Ranking minibinder variants against a peptidase M23 domain-containing protein

Target, a peptidase M23 domain-containing protein: MYYPLCLNGVNIYPLFGNFLKGRPYIFDFSSNNPKTLEYPLFDFKQFNTMVFEELDASSLQWGIGKYLEERKNLLRAYPNIIEEQRYYHLGLDIIVPFNTPMYSPMDAEVYKTGKETTVGNYGGYIVLKHDINGVVFYSFYGHLKTPHLVNAGDHIKAGQKFAHIGEESDSGGWFCHVHLQILTQEAIDDGYIDWGYISPELLPKVEKYFPSPYFLFKY

Starting minibinder, 94 residues: GKEEHKRRVEELIRYIRKKLPEFEKIAKEYKKKYPNSPKVQKTGNIVLDLIDKLRFEIELSDQESAAPFFARFLQVIENLMEELEEIVKKEGLK

Predicted structure:
């Protein structure tokens, strides 16, 4: 049994508890949307304002940035991504306000915590290790408020508050959201724990390393 | 090219959107007909849960990039529908 099927019949706690109401607004961060050329890269305050004004205009309470979305235009100024041509999004972005509390979807061991301060990176992040009937996978959460509420080696329960959404100093130059990503053991073993984007050349292998995060996301 | 791939993805999504309600109806009908069969209830519930998950995956993933996932996910559902049909066939022979 593998990651998505191992979750059948498992009770998954909503990542944001009862905070999310109604259907999400689906942002288009793809290169098909010319607005992606207008976002003010490296300016958190203005970037965040534009994103949340768009959300407010939709009359919806929260937003989604899609898994596997092609983001070449959005990422045009981030040198490490341009150098490696990694512009297919490996996570699901859940767009909610600063300081929104987050709860572990499942029992977990905190595998890793950290903070990356280079622009275009994760900001504050936590990696949780899950084991369901012998199927091991990891959930990665980026752009989190620091200092962290948990430490590597901690065991946490489903429904336990473990993080909050970060802002400017914690977001890596992005707007307020969480980057939710799933990693297989193969991704960890092959050194891809810090990959948030994949190249079109490696996209055919994405399921081996970074399967869909949707199966873990309840709302 | 790219336009042909987009067209093929749209065809796949249309096919999935047609088939999932058909599978959902069948699974629900079998659960009603065999309410006391643990195997029908368990497999039927797994199928219904996976149908809901595929519907939301299509909404939350980039369709052109994730089309291979959609196709594979549909195949998993189809295989479980075949398993459910076999379970129901055995229940009808009792």
């Amino acid at each position: 049994m593998y990651y998505p099927l191992c979750l059948n019949g498992v009770n998954i706690y909503p990542l944001f508890g009862n905070f999310l109401k109604g259907r999400p607004y689906i942002f288009d961060f793809s290169s098909n949307n010319p607005k992606t050329l207008e976002y003010p890269l490296f300016d958190f305050k203005q970037f965040n304002t534009m994103v949340f004004e768009e959300l407010d205009a939709s009359s919806l309470q929260w937003g989604i940035g899609k898994y596997l979305e092609e983001r070449k235009n959005l990422l045009r100024a981030y040198p490490n991504i341009i150098e490696e041509q990694r512009y297919y999004h490996l996570g699901l972005d859940i767009i909610v306000p600063f300081n929104t509390p987050m709860y572990s979807p499942m029992d977990a061991e905190v595998y890793k915590t950290g903070k990356e301060t280079t622009v275009g990176n994760y900001g504050g992040y936590i990696v949780l290790k899950h084991d369901i009937n012998g199927v091991v996978f990891y959930s990665f959460y980026g752009h989190l408020k620091t200092p962290h509420l948990v430490n590597a080696g901690d065991h946490i329960k489903a429904g336990q508050k473990f993080a909050h959404i970060g802002e400017e100093s914690d977001s890596g130059g992005w707007f307020c959201h969480v980057h939710l990503q799933i990693l297989t053991q193969e991704a960890i073993d092959d050194g891809y724990i810090d990959w948030g984007y994949i190249s079109p050349e490696l996209l055919p292998k994405v399921e081996k390393y970074f399967p869909s995060p949707y199966f873990l996301f309840k709302y | 090219g790219k336009e042909e791939h987009k067209r093929r993805v749209e065809e796949l999504i249309r096919y999935i959107r047609k088939k999932l309600p058909e599978f959902e109806k069948i699974a629900k009908e079998y659960k009603k007909k065999y309410p006391n069969s643990p195997k029908v209830q368990k497999t039927g519930n797994i199928v219904l849960d996976l149908i809901d998950k595929l519907r939301f995956e299509i909404e939350l993933s980039d369709q052109e990039s994730a089309a291979p996932f959609f196709a594979r996910f549909l195949q998993v559902i189809e295989n479980l529908m075949e398993e459910l049909e076999e379970i129901v066939k055995k229940e009808g022979l009792k």

The site on the target combined a hydrophobic, aromatic surface, including Ile64, Tyr67, Leu68, Tyr214 and Phe215, with polar residues such as Asn8, Glu207 and Ser212. The binder met it with helix 2, helix 3 and the loop between them. Binder Leu60 and Asp62 made backbone-to-backbone hydrogen bonds with target Tyr67, and binder Arg72 formed a salt bridge with target Glu207.

Every structure and every effect on binding described here came from computation rather than experiment. Each design was made by mutating the best design so far and was then ranked against it.

1. D49N, L50Y and L60K, all in helix 2, were together predicted to impair binding. Binder Asp49 had grazed target Asn8, Leu50 had rested on target Leu5, and Leu60 had lain against target Ile64 and Tyr214. The variant could not be placed reliably on the target. A lysine charge may have suited that nonpolar patch poorly, but its effect was not isolated.

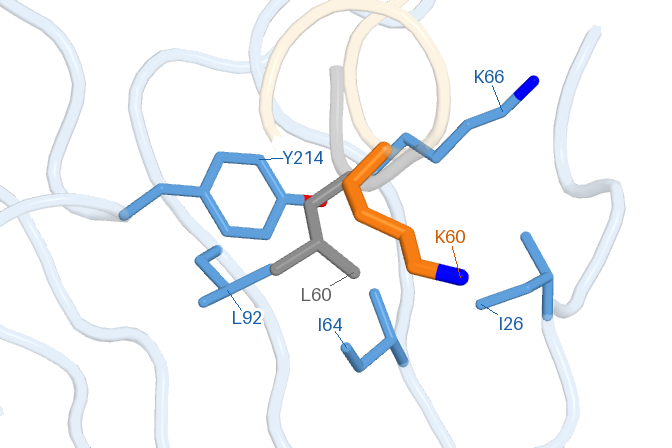
L60K, with the old side chain in gray, the new one in orange, and target residues including Ile64, Leu92 and Tyr214 in blue. Throughout, dashed lines are the polar contacts of just the one model drawn; the text goes by what most predictions agree on, which may be fewer bonds.

2. L60V outperformed the starting design in silico and became the best design so far. Valine kept the backbone bond to target Tyr67 and the contact with Ile64, while exchanging target Tyr214 for Leu92. Elsewhere, binder Phe56 gained target Pro24 and Tyr219, and binder Leu50 left target Leu5. A side chain that branches close to the backbone may have fitted this spot better than leucine.

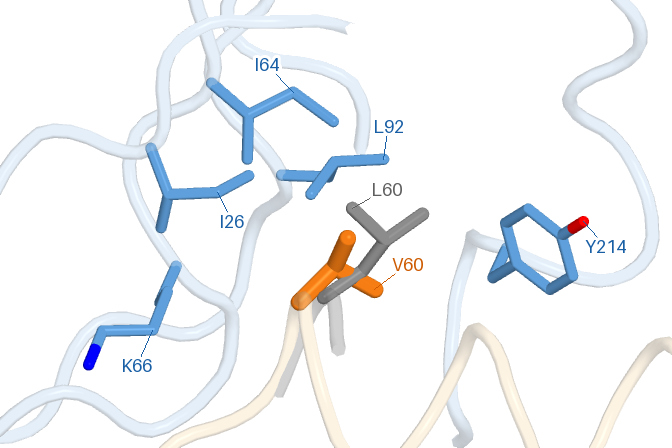
L60V beside target Ile64, Leu92 and Tyr214.

3. Computed binding went down sharply with E57F, R72Y and F73M. These replaced binder Glu57, which had hydrogen-bonded to target Ser212, and the helix 3 partners of target Glu207 and Phe215. No dependable model of the complex emerged. Bulk at position 57 and loss of the salt bridge were both plausible causes.

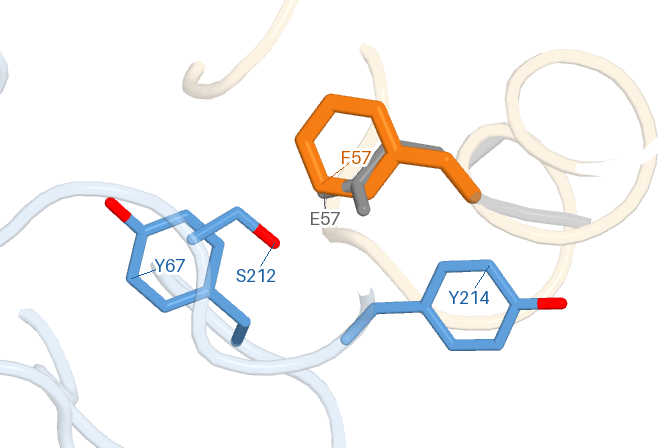
E57F near target Tyr67, Ser212 and Tyr214.

4. V60I was predicted to be tolerated, with no clear gain, so valine stayed. Isoleucine held the same target partners and also reached Tyr214, while binder Ser61 lost touch with target Tyr67. Valine and isoleucine are both beta-branched, which may explain their similar showing.

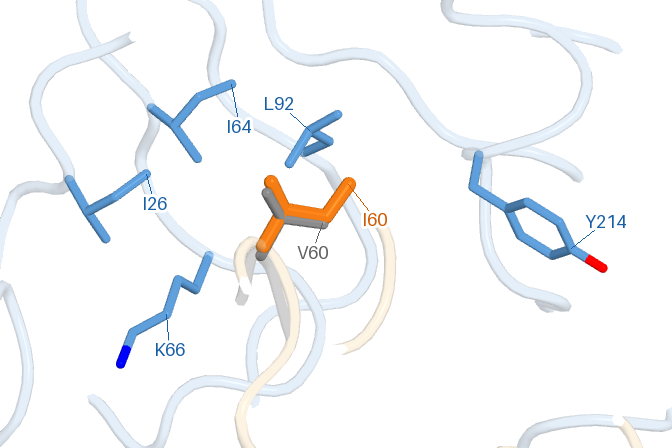
V60I among target Ile64, Leu92 and Tyr214.

5. E57K alone was predicted to be severely damaging. The glutamate that had bonded to target Ser212 became a longer, positively charged residue, and the binder's position became uncertain. Charge, crowding or both could have been responsible.

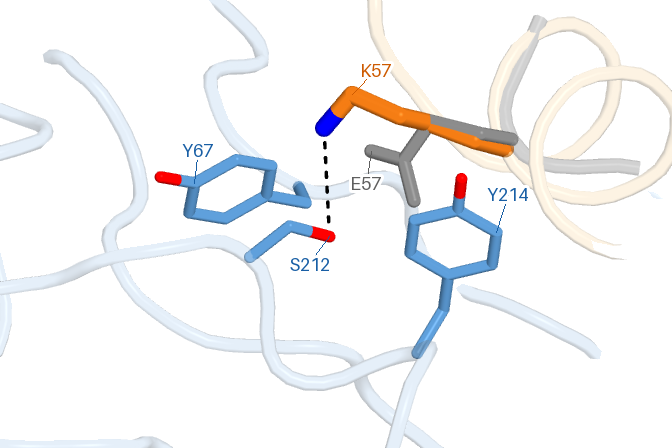
E57K with target Tyr67, Ser212 and Tyr214.

6. The helix 3 combination S65A, F69Y and F73L underperformed in silico. Alanine still touched target Leu68 and Tyr88 but lacked the hydroxyl that had bonded to the Leu68 backbone. Binder Tyr69 retained target Glu207, Ser212 and Phe215, and binder Leu73 stayed on Phe215. The missing hydrogen bond was a possible cause, though any of the mutations could have contributed.

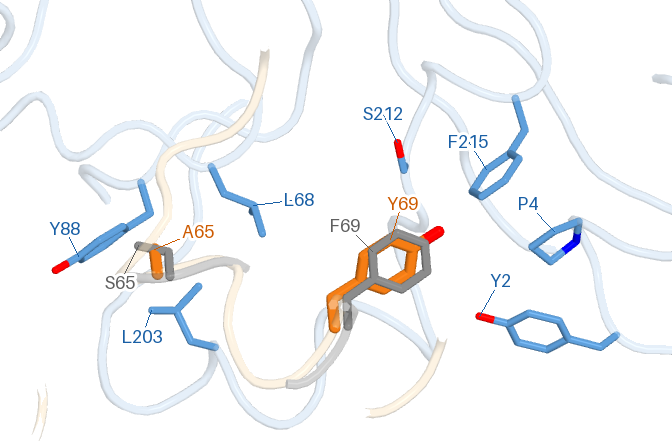
F69Y and S65A with target Leu68, Tyr88, Ser212 and Phe215.

7. With K53Q, S61T and R72I, computed binding went down. Binder Lys53 in helix 2 had lain across target Tyr214 and Phe215, and Ser61 in the binder's loop had touched target Tyr67. The new arrangement was too uncertain to interpret, although isoleucine could not have replaced the arginine's salt bridge to target Glu207.

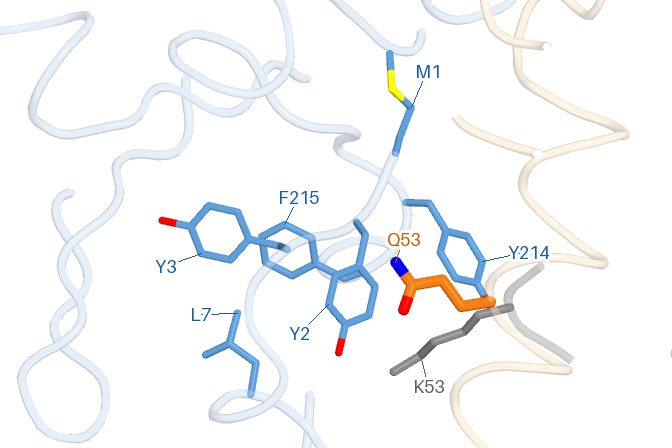
K53Q near target Leu7, Tyr214 and Phe215.

8. I46M, E59G and R72K were predicted to impair binding greatly. Binder Ile46 had rested on target Asn8, Glu59 had only brushed target Ile26 and Lys66, and Arg72 had paired with target Glu207. Lysine preserved that positive charge, and glycine can loosen a helix, but without a trustworthy structure the cause remained open.

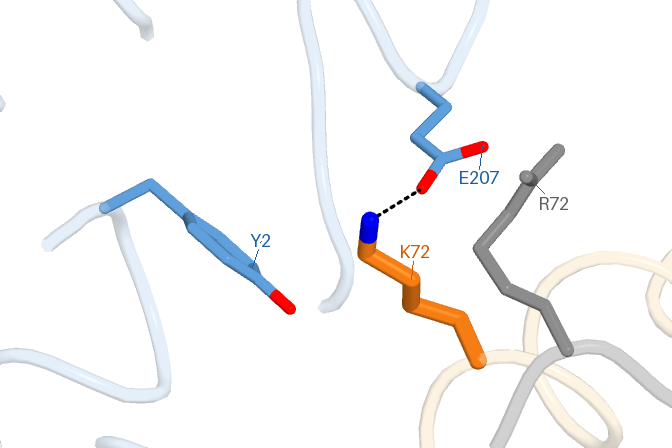
R72K beside target Tyr2 and Glu207.

9. E57G was predicted to be highly advantageous and was carried forward. Glycine gave up the hydrogen bond to target Ser212 and made only glancing contact with Tyr214. Binder Val60 now reached target Tyr214, while binder Lys53 lost that contact and Phe56 lost target Pro24. Considering the lysine and phenylalanine designs too, position 57 probably had little room, and removing its side chain may have let helix 2 settle more comfortably.

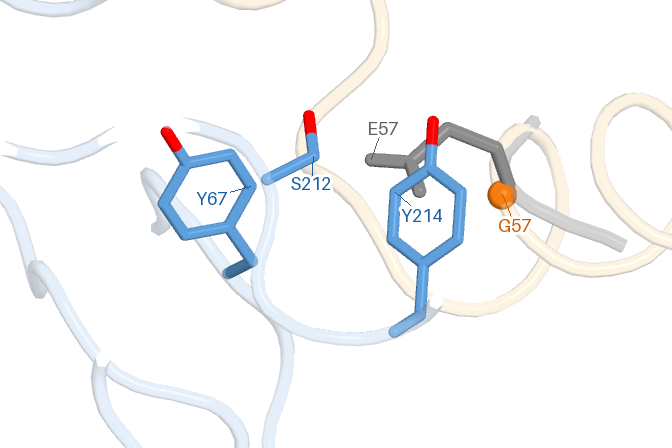
E57G next to target Tyr67, Ser212 and Tyr214.

10. F69Y left computed binding about level and was not kept. In the best design so far, binder Phe69 leaned on target Glu207, and tyrosine added target Leu68 and Val206. The wider contact brought no evident benefit.

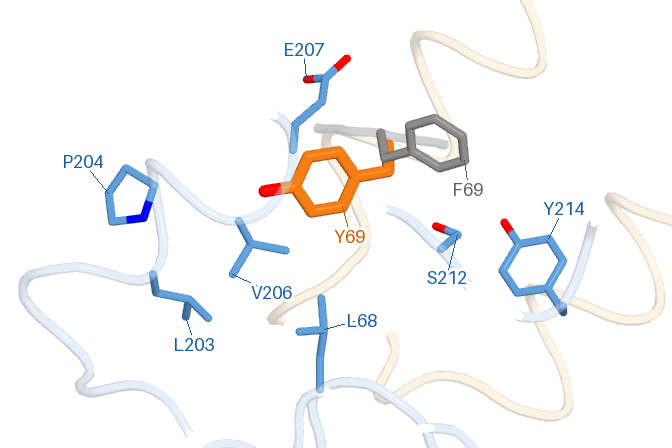
F69Y among target Leu68, Val206 and Glu207.

11. F70K, in helix 3, underperformed in silico. The phenylalanine had only skimmed target Tyr214, and lysine made no lasting contact, so the interface explained little. The ring may instead have supported the binder's own fold.

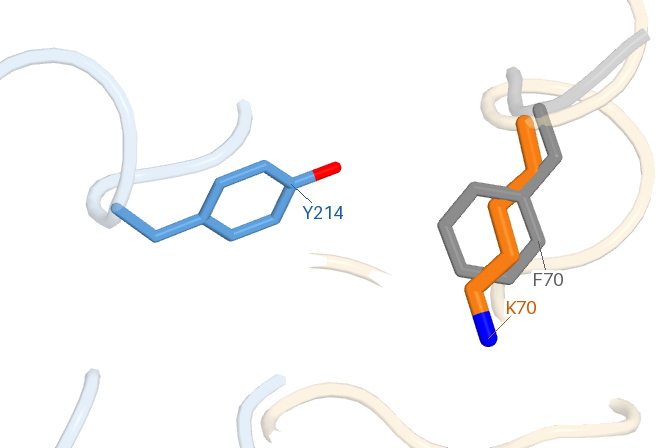
F70K and target Tyr214.

12. K53L, V60E and S65I sent computed binding steeply down. The side chains of binder Lys53 and Ser65 had bonded to the target backbone at Phe217 and Leu68, respectively, which their nonpolar replacements could not do. Glutamate also brought a charge to where valine had met target Ile64, Leu92 and Tyr214. Any of these changes could have mattered, and no reliable binding mode was found.

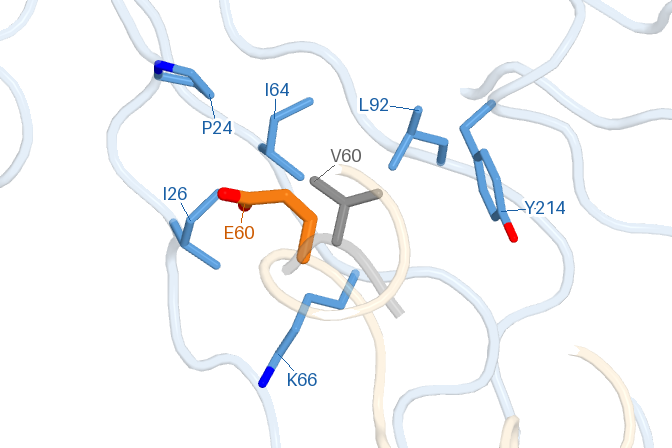
V60E, with the variant overlaid on the earlier design's pose, near target Ile64, Leu92 and Tyr214.

13. K53E, E59L and F69I were predicted to be tolerated, leaving the best design so far unchanged. Binder Glu53 stayed on target Phe215 and traded the bond to the Phe217 backbone for a salt bridge with target Lys218. Binder Leu59 settled against target Ile26, and Ile69 kept target Glu207. Gains and losses may have cancelled out.

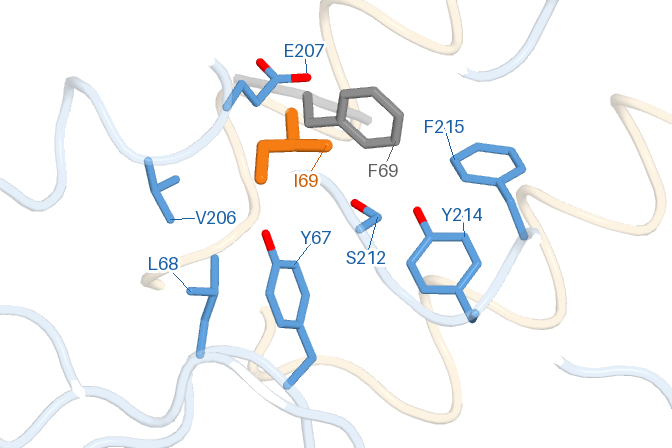
F69I with target Tyr67, Glu207 and Phe215.

14. Computed binding went up with L50N, F69I and F73H, and all were carried forward. Binder Asn50 hydrogen-bonded to target Asn8, which leucine had hardly reached. Binder Ile69 extended its contacts from target Glu207 to Tyr67, Ser212, Tyr214 and Phe215. Binder His73 kept target Phe215 and both touched and hydrogen-bonded to Tyr214, which regained binder Lys53 but lost Val60. The new polar pairings may have helped, though no single mutation could be credited.

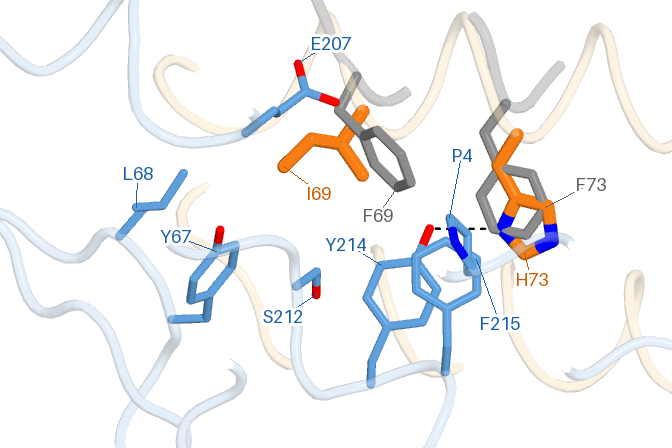
F69I and F73H facing target Tyr67, Glu207, Tyr214 and Phe215.

15. E59D, V60I and D62S made little difference in silico and were not adopted. Binder position 59 stayed peripheral, and Ile60 reached target Tyr214 as binder Phe56 lost it. In the loop, binder Ser62 lost target Glu69 but bonded to the backbone of target Leu68. Its backbone bond to target Tyr67, which needs no particular side chain, persisted.

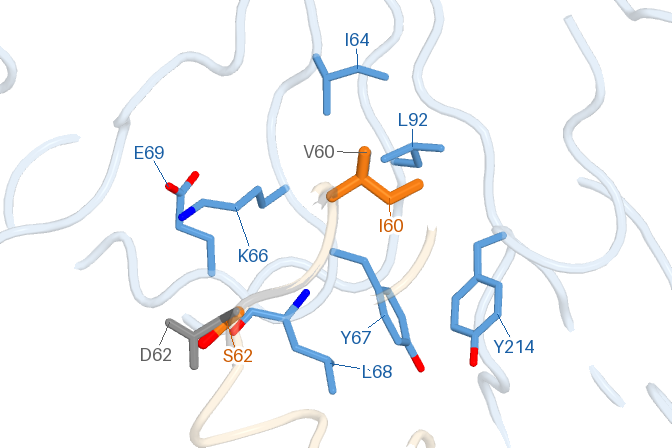
V60I and D62S alongside target Ile64, Tyr67, Leu68 and Tyr214.

16. F56L was predicted to be tolerated, and phenylalanine was retained. Its ring, on helix 2, had pressed against target Tyr214, Phe217 and Tyr219, whereas leucine scarcely reached them. That aromatic contact apparently contributed less than its extent suggested.

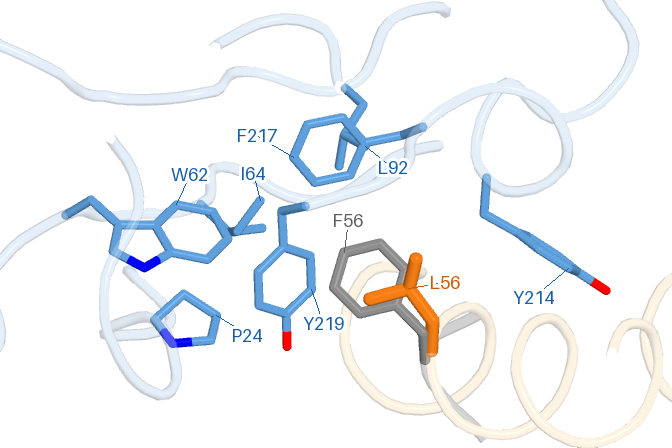
F56L near target Tyr214, Phe217 and Tyr219.

17. V60I, H73R and G92D were predicted to be damaging. Binder Arg73 stayed on target Phe215 but lost histidine's hydrogen bond and packing with Tyr214, and binder Ile69 lost target Ser212 and Tyr214. Since V60I had been neutral earlier and binder position 92 lay off the interface, H73R was the likeliest cause, though it was not tested alone.

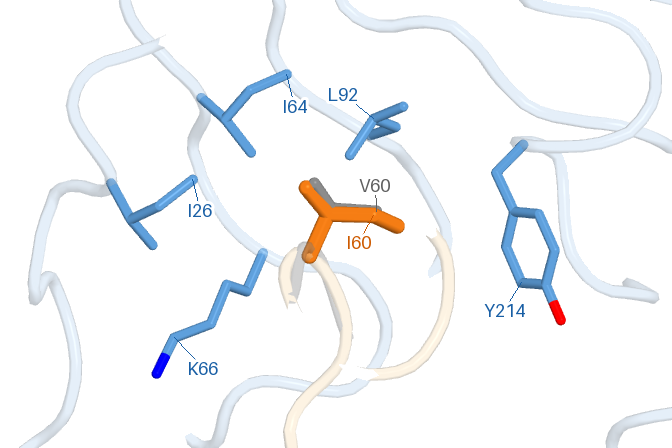
V60I with target Ile26, Ile64, Leu92 and Tyr214.

18. Q63K left computed binding essentially unchanged and was not kept. Neither side chain, at the start of helix 3, made persistent contact with the target, although neighbouring binder Asp62 lost its contact with target Glu69.

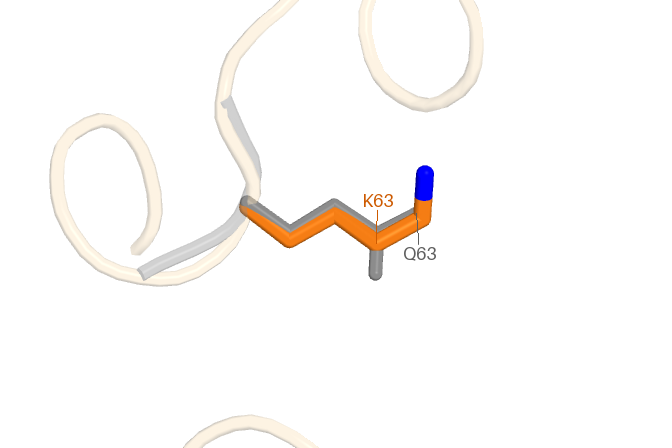
Q63K, with no target residue close enough to be drawn.

Design 14 ranked highest overall. It carried L50N, E57G, L60V, F69I and F73H, had a confidently predicted interface, and far outperformed the starting design in silico.

Final sequence: GKEEHKRRVEELIRYIRKKLPEFEKIAKEYKKKYPNSPKVQKTGNIVLDNIDKLRFGIEVSDQESAAPIFARHLQVIENLMEELEEIVKKEGLK

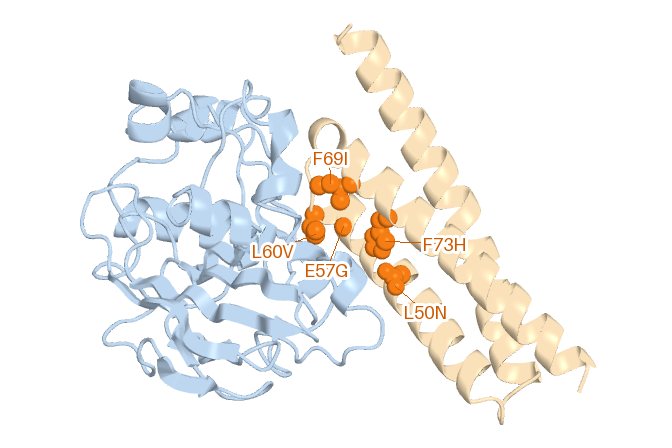
The final complex, with the target in pale blue, the binder in pale orange and the side chains that differ from the start as orange spheres.

The predictions most clearly favored glycine at binder position 57 and a beta-branched hydrophobic residue at 60, set against target Ile64 and Leu92, with the backbones of binder residues 60 and 62 bonded to target Tyr67. As a group, they also favored binder Asn50 facing target Asn8, and binder Ile69 and His73 against target Tyr214 and Phe215. Binder Lys53 and Phe56 shared that aromatic surface but appeared more open to change. Binder Ser65 beside target Leu68 and the Arg72 salt bridge to target Glu207 seemed worth keeping, though both were changed only in combinations. The predictions disfavored lysine at binder positions 57 and 70 and, less certainly, a bulky ring at 57, a charge at 60 or arginine at 73.